Side-chain swaps in a nanobody against a cyanobacterial DUF4332 protein

The starting design is a 116-residue nanobody modelled against a largely helical site on a DUF4332 domain-containing protein from Cyanobacteriota.

Target: MPSNSIQLRNWPIEQLPGISNQQQQQLKALNIFTTLDLLRMTRSQSARLQLAQQLNSHPKHVNKWSALAKLACLPSVGCQYCGLLLHAGISSPQQLALLPVAQLHAQLKRLHVKLMQRPDLSPDTAQVSQWITEAKQLCS

Starting nanobody: QLQLVESGGGLVQAGGSMRLSCAASGTISDVLMGWHRQAPGKQRELVAKIFGTLTYYDDSVKGRFTISRDNTKNTVYLQMNSLKVEDTAVYYCAAFFIDADVTRYWGQGTQVTVSS

A model of the two together, with the target as the first chain:
Amino acid sequence: MPSNSIQLRNWPIEQLPGISNQQQQQLKALNIFTTLDLLRMTRSQSARLQLAQQLNSHPKHVNKWSALAKLACLPSVGCQYCGLLLHAGISSPQQLALLPVAQLHAQLKRLHVKLMQRPDLSPDTAQVSQWITEAKQLCS
Amino acid sequence: QLQLVESGGGLVQAGGSMRLSCAASGTISDVLMGWHRQAPGKQRELVAKIFGTLTYYDDSVKGRFTISRDNTKNTVYLQMNSLKVEDTAVYYCAAFFIDADVTRYWGQGTQVTVSS
Repeated sequence: MPSNSIQLRNWPIEQLPGISNQQQQQLKALNIFTTLDLLRMTRSQSARLQLAQQLNSHPKHVNKWSALAKLACLPSVGCQYCGLLLHAGISSPQQLALLPVAQLHAQLKRLHVKLMQRPDLSPDTAQVSQWITEAKQLCS
Repeated sequence: QLQLVESGGGLVQAGGSMRLSCAASGTISDVLMGWHRQAPGKQRELVAKIFGTLTYYDDSVKGRFTISRDNTKNTVYLQMNSLKVEDTAVYYCAAFFIDADVTRYWGQGTQVTVSS
């Protein structure tokens, strides 16, 4: 089988949170149209710095976009949840794969209370378990 | 291309200790690193993983083995204590990347033999 467990999901770059219209246009001018294109262009720290220079942007923005793209590749996370995970301090599937389900669920619920005052909208334990399972399968 | 070279294996008596090292040819600070093992006639199995400060251990080694890393030396270690005969295996270092695909690098392996 070409993949051990799951296939990486690819998204149009405009689906990632936190990229302005101008930045989207700049990325497209560099032939970066999708989240997997972005990952190809951000494979190393030096590549991320080079892209930031080409965009006349602070490297922290490229680092953030790369993290979002990596998280969004997990099918159950996608562009819908990659921002939430990053805000909670999870920046990669490799990190996610090593976290206990209960710990992450509690952390996300506290975040929903703090930022949105809507704990009822926090992902439930089954969703968090699915994210971690997919991350473990991807990193196995 | 990342190259991984294991060392530190050999023969040890049951109850003894041994430390394996895995030297990487490049930076590992943002890489998921791990140890796997393969006993004769069995499938390769996960032993331990490390990413940043986070670690994971298979239940069979928990409390006896410790994975650690030295990012300045690009080296990952596996400290193995209270060794049992069933720990006998070839131990492999692994590195895992996500860049636009899933890329995994393996070392050549180092033999660990635990005698009774």

Numbering is sequential along each chain. In CDR1, Asp30 pairs with target Arg48, and Leu32 rests against target Gln94 and Cys139. In CDR2, Lys49, Phe51 and Leu54 cover target Gln94, Gln95, Leu98 and Leu99. CDR3 sets Phe96, Ile98 and Val102 against target Pro93, Gln94, Leu138 and Cys139, while Asp99 and Ala100 reach target Arg43 and Arg40. All structures and outcomes here are computed, not measured.

1. Leu32 to Asn, Asp99 to Ser and Val102 to Trp together are predicted to hinder binding greatly. The old residues meet target Gln94 and Cys139, Arg43, and Leu138, respectively. Losing a hydrophobic contact, losing a salt bridge or adding bulk could each hurt, but the variant has no reliable pose to distinguish them.

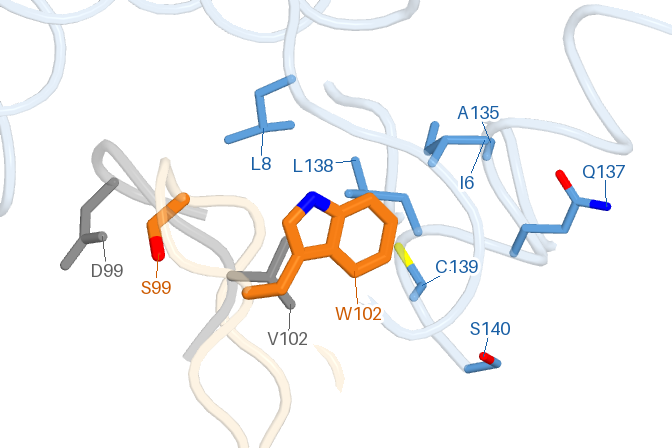
Val102 to Trp and Asp99 to Ser overlaid on the parent pose, with old side chains gray, new ones orange and target residues, including Leu8 and Leu138, blue. In every panel, a dashed line is a polar contact in that particular model; the text counts only contacts that most of the models share.

2. Leu32 to Phe alone is computed to be strongly affinity-reducing. Leucine fits against target Gln94 and Cys139, whereas the variant cannot be placed with confidence. The ring may be too large for that space.

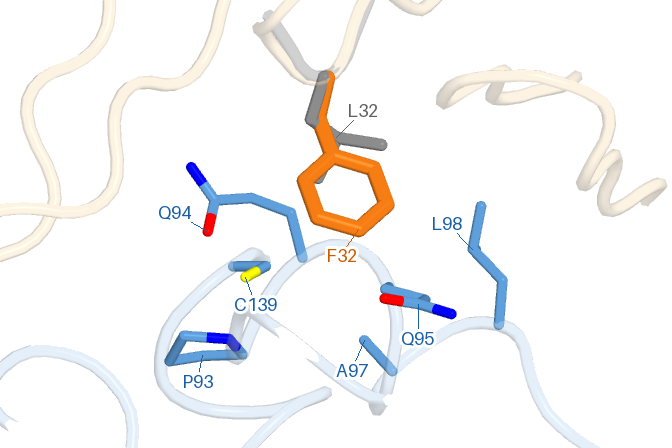
Leu32 to Phe overlaid on the parent pose, near target Gln94 and Cys139.

3. With Phe96 to Leu, predicted affinity increases sharply. Both side chains lie against target Cys139, so the contacts alone do not explain the gain. Perhaps the smaller, branched group lets CDR3 settle more comfortably. This variant becomes the parent sequence, on which further swaps are made.

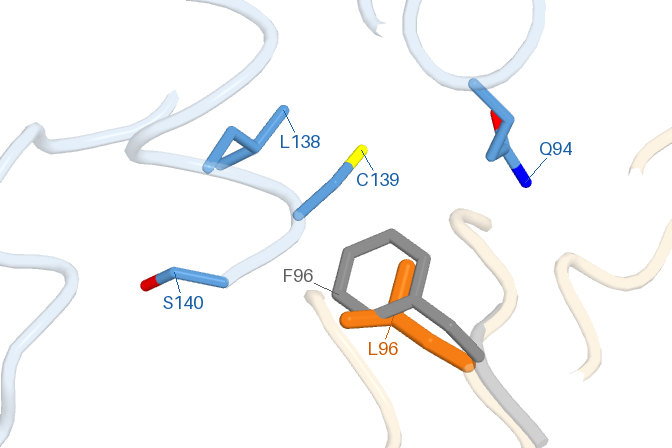
Phe96 to Leu beside target Gln94 and Cys139.

4. With Ala100 to Lys, the modelled hold on the target loosens considerably. Either residue contacts target Arg40, but lysine brings length and positive charge beside an arginine, and both are plausible penalties.

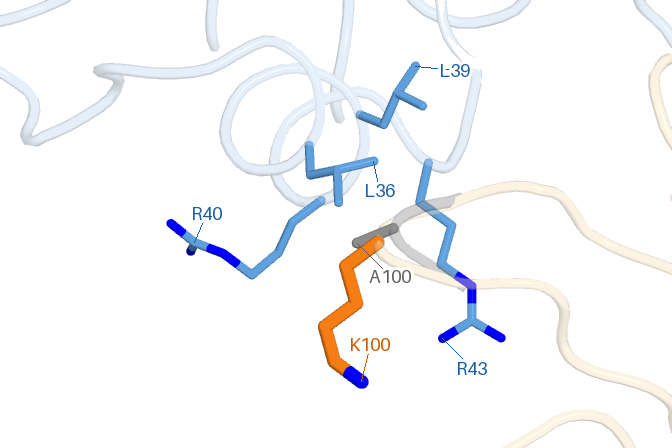
Ala100 to Lys near target Arg40 and Arg43.

5. With Tyr56 to Phe, Leu96 to Asn and Phe97 to Trp in place, expected binding is far weaker than for the parent sequence. No dependable pose emerges. Tyr56 and Phe97 only graze the target, so a polar amide replacing leucine against target Cys139 is my main suspect, though it is not isolated.

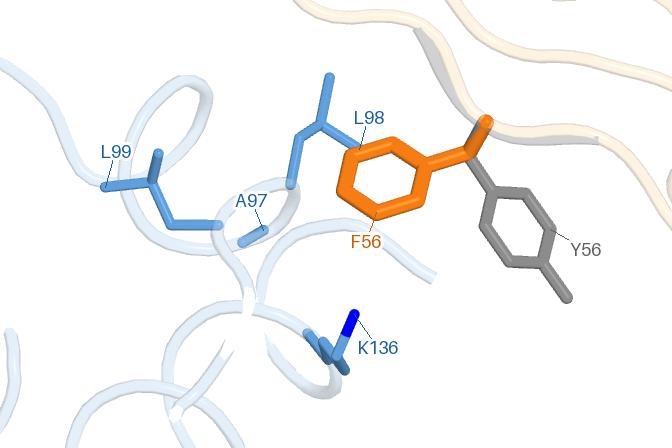
Tyr56 to Phe overlaid on the parent pose, near target Leu98 and Lys136.

6. The predicted effect of Lys49 to Phe, Phe51 to Tyr and Ile98 to Leu is strongly negative. The original residues cover target Pro93, Gln94, Gln95, Leu98 and Leu138, so much of the interface is altered at once. The new placement is uncertain, and no single swap can be blamed.

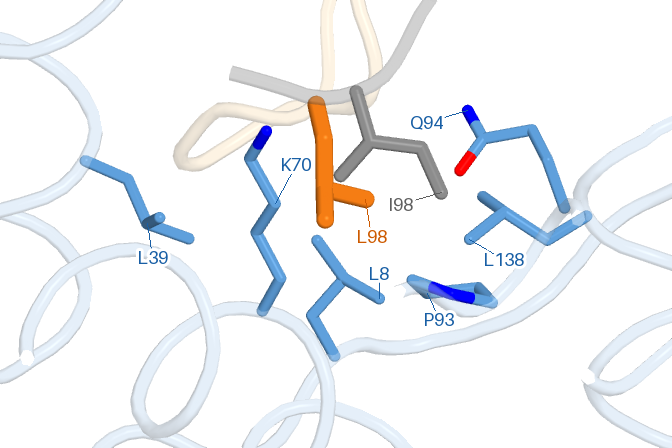
Ile98 to Leu near target Pro93, Gln94 and Leu138.

7. For this binder, Lys49 to Asn is predicted to be roughly neutral. Lysine lies along target Leu98 and hydrogen-bonds to the Cys139 backbone, while asparagine just brushes Leu98. Those contacts seem dispensable, although a new salt bridge from binder Asp101 to target Arg43 may compensate. Lys49 stays.

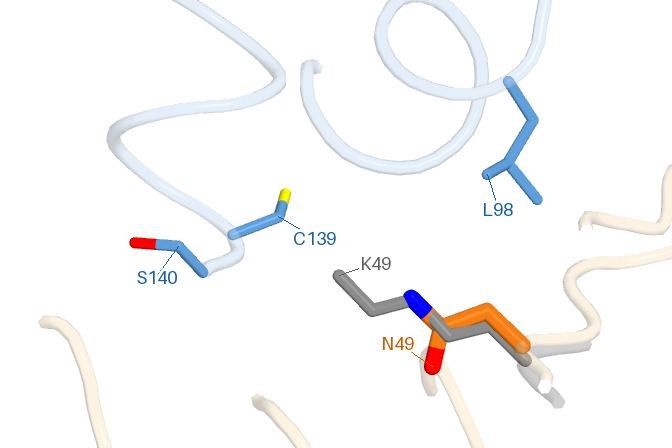
Lys49 to Asn beside target Leu98 and Cys139.

8. Ala100 to Trp comes out as strongly affinity-reducing in the prediction. The indole keeps alanine's contact with target Arg40 and also reaches Arg43. Touching more is no guarantee of fitting better, and the ring probably crowds this part of the loop.

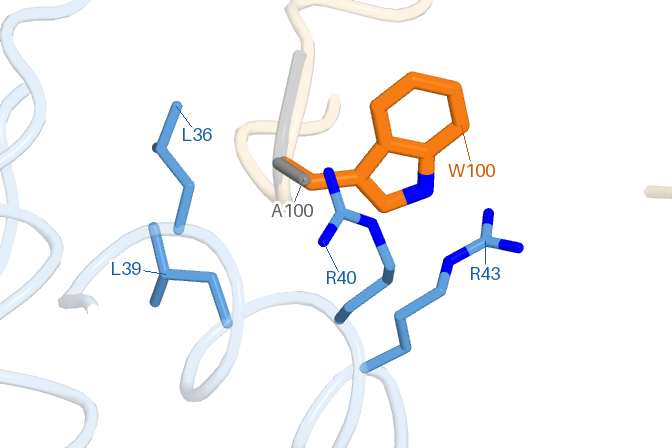
Ala100 to Trp near target Arg40 and Arg43.

9. With Val102 to Leu, affinity is expected to stay put. Both residues sit against target Leu8 and Leu138, suggesting that either aliphatic shape serves. Binder Ile98 and Ala100 pick up target Lys70 and Leu36, respectively, without evident benefit, and Val102 remains.

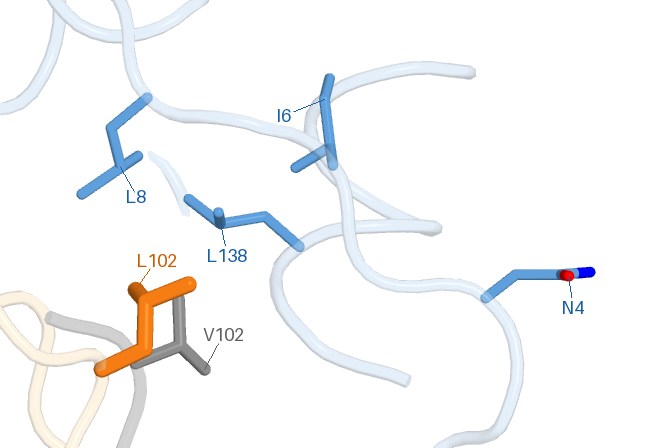
Val102 to Leu beside target Leu8 and Leu138.

10. With Tyr56 to Glu in CDR2, the modelled hold tightens. Tyrosine hardly reaches target Leu98, whereas glutamate rests on it and forms a salt bridge with target Lys136. Elsewhere, binder Asp101 pairs with target Arg43, and binder Lys49 loses its hydrogen bond to target Cys139. Glu56 joins the parent sequence.

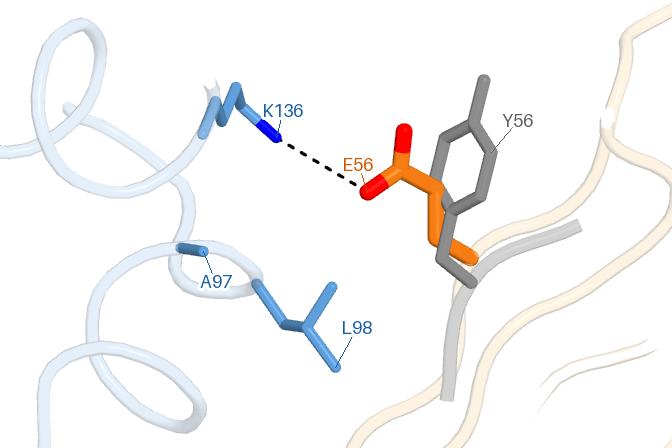
Tyr56 to Glu near target Leu98 and Lys136.

11. With Glu56 to Gln, Ala100 to Gly and Val102 to Leu in place, predicted binding about matches the parent sequence, which is kept. Glutamine retains target Leu98 but loses the Lys136 bridge, glycine only skims target Leu39 and Arg40, and leucine retains target Leu138 but not Leu8. Gains elsewhere, including binder Leu32 against target Leu98, may offset these losses.

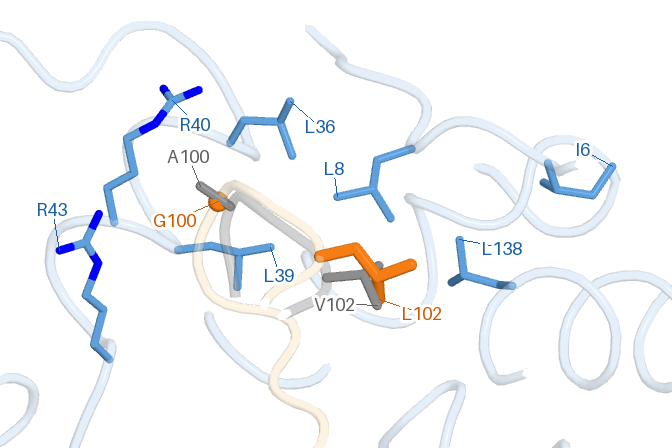
Ala100 to Gly and Val102 to Leu with target Leu8, Leu39, Arg40 and Leu138.

12. The computed effect of Glu56 to Asn is neutral. The bridge to target Lys136 goes, contact with target Leu98 persists, and binder Lys49 regains its hydrogen bond. Glutamate's advantage over tyrosine may therefore owe more to fitting a smaller polar group than to charge. Glu56 stays.

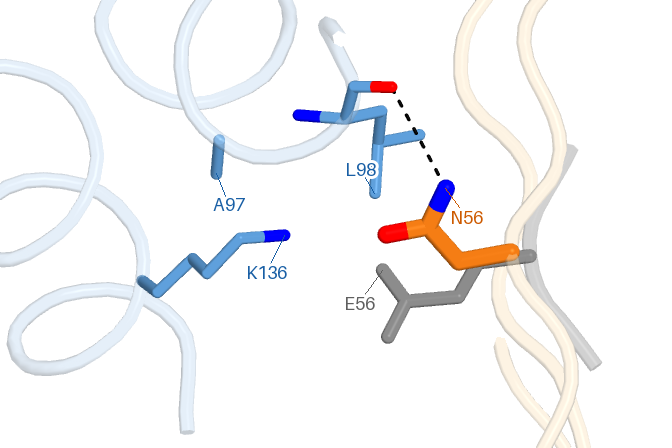
Glu56 to Asn near target Leu98 and Lys136.

13. Ala100 to Trp, now alongside Glu56, is predicted to hinder binding severely. Contact shifts from target Leu39 and Arg40 to Arg40 and Arg43. That last arginine loses its packing with binder Asp99 and its bridge to binder Asp101, suggesting that the ring intrudes on its acidic neighbours.

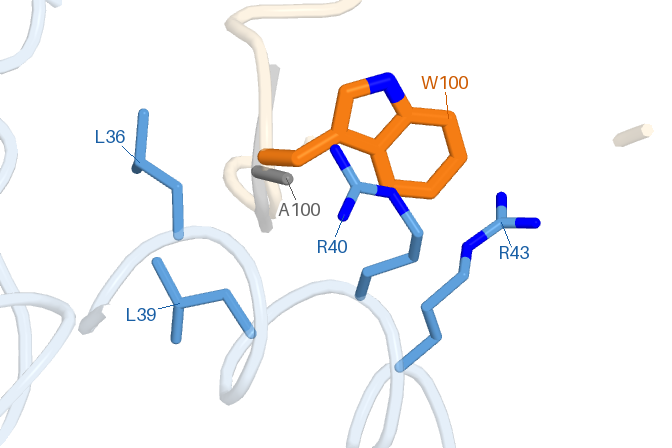
Ala100 to Trp with target Leu39, Arg40 and Arg43.

14. Asp99 to Tyr is computed to be affinity-reducing. Tyrosine spreads over target Leu39, Thr42, Arg43 and Lys70 and hydrogen-bonds to Arg48, but gives up aspartate's salt bridge with Arg43. In this basic patch, negative charge appears worth more than extra surface.

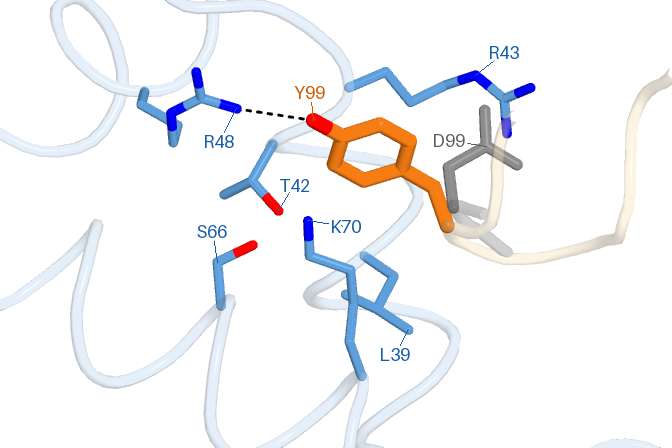
Asp99 to Tyr among target Leu39, Arg43, Arg48 and Lys70.

15. With Val31 to Ala, Phe97 to Ile and Asp101 to Glu, affinity is expected to increase. Ala31 lightly touches target Gln94 where valine has no steady contact, position 97 still only grazes it, and Glu101 preserves the bridge to target Arg43. Binder Asp30 gains a backbone hydrogen bond to target Gln94. Smaller side chains may let the loops settle, but credit belongs to the set, and all three enter the parent sequence.

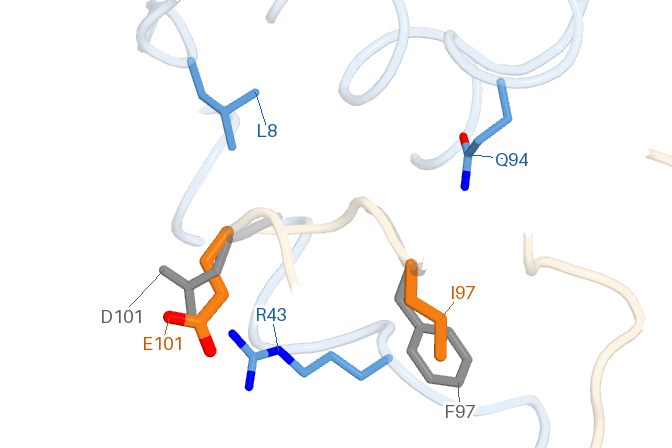
Asp101 to Glu and Phe97 to Ile with target Leu8, Arg43 and Gln94.

16. With Lys49 to Arg, Ile98 to Arg and Val102 to Phe, the predicted hold loosens greatly. Arg49 hydrogen-bonds to target Cys139 but approaches the like charge of target Lys136. Arg98 trades isoleucine's packing on target Pro93, Gln94 and Leu138 for mostly polar contacts with Lys70, Ser91 and Ser92, while Phe102 adds target Pro93. Binder Asp99 also loses its salt bridge. Repulsion and lost packing could both contribute.

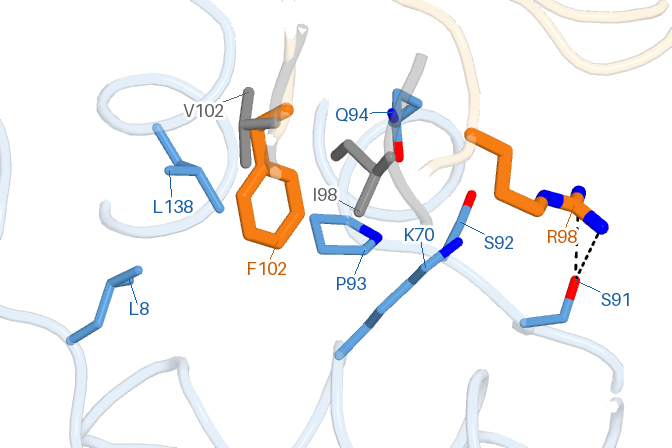
Ile98 to Arg and Val102 to Phe near target Lys70, Pro93 and Leu138, with the old binder overlaid on the new pose.

17. With Ile50 to Asp, Phe51 to Leu and Ile97 to Leu in place, computed binding is far weaker than for the parent sequence, with no trustworthy pose. Both isoleucines are marginal contacts, while Phe51 covers target Gln94 and Gln95. Losing that ring or unsettling CDR2 with a charge might be responsible.

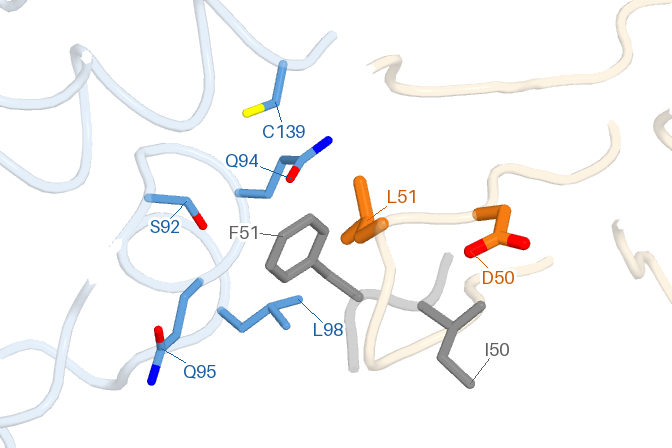
Phe51 to Leu and Ile50 to Asp near target Gln94, Gln95 and Leu98.

The best design is the one from trial 15, carrying Val31 to Ala, Tyr56 to Glu, Phe96 to Leu, Phe97 to Ile and Asp101 to Glu. Its interface is confidently modelled, and its predicted binding is far better than the start's.

Final nanobody: QLQLVESGGGLVQAGGSMRLSCAASGTISDALMGWHRQAPGKQRELVAKIFGTLTEYDDSVKGRFTISRDNTKNTVYLQMNSLKVEDTAVYYCAALIIDAEVTRYWGQGTQVTVSS

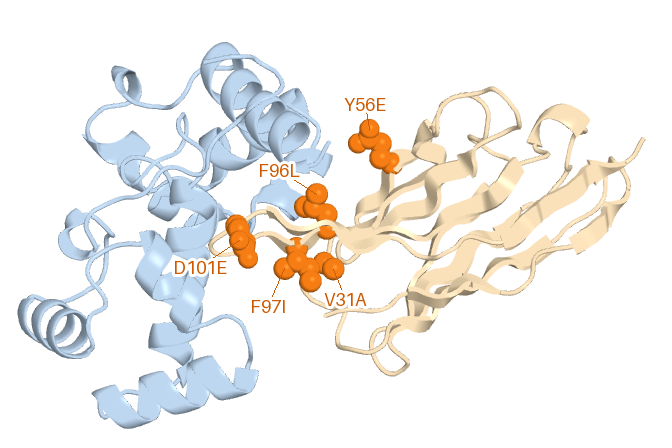
The final complex, with the target pale blue, the binder pale orange and side chains that differ from the start as orange spheres.

For this target, the predictions favor modestly sized aliphatic residues at the centre: binder Leu32 and Leu96 against target Cys139, and valine or leucine at 102 against target Leu138. Binder Phe51, Leu54 and Ile98 complete the packing, though none is tested alone. Facing target Arg43, they favor acidic residues at binder positions 99 and 101, with a small residue at 100 between them. Binder position 56 suits a polar side chain that reaches target Leu98, with charge apparently optional.

They disfavor phenylalanine at binder positions 32 and 96, lysine or tryptophan at 100, and trading the charge at 99 for a larger contact area. Arginines at 49 and 98 also look risky, although that evidence comes only from a combined trial.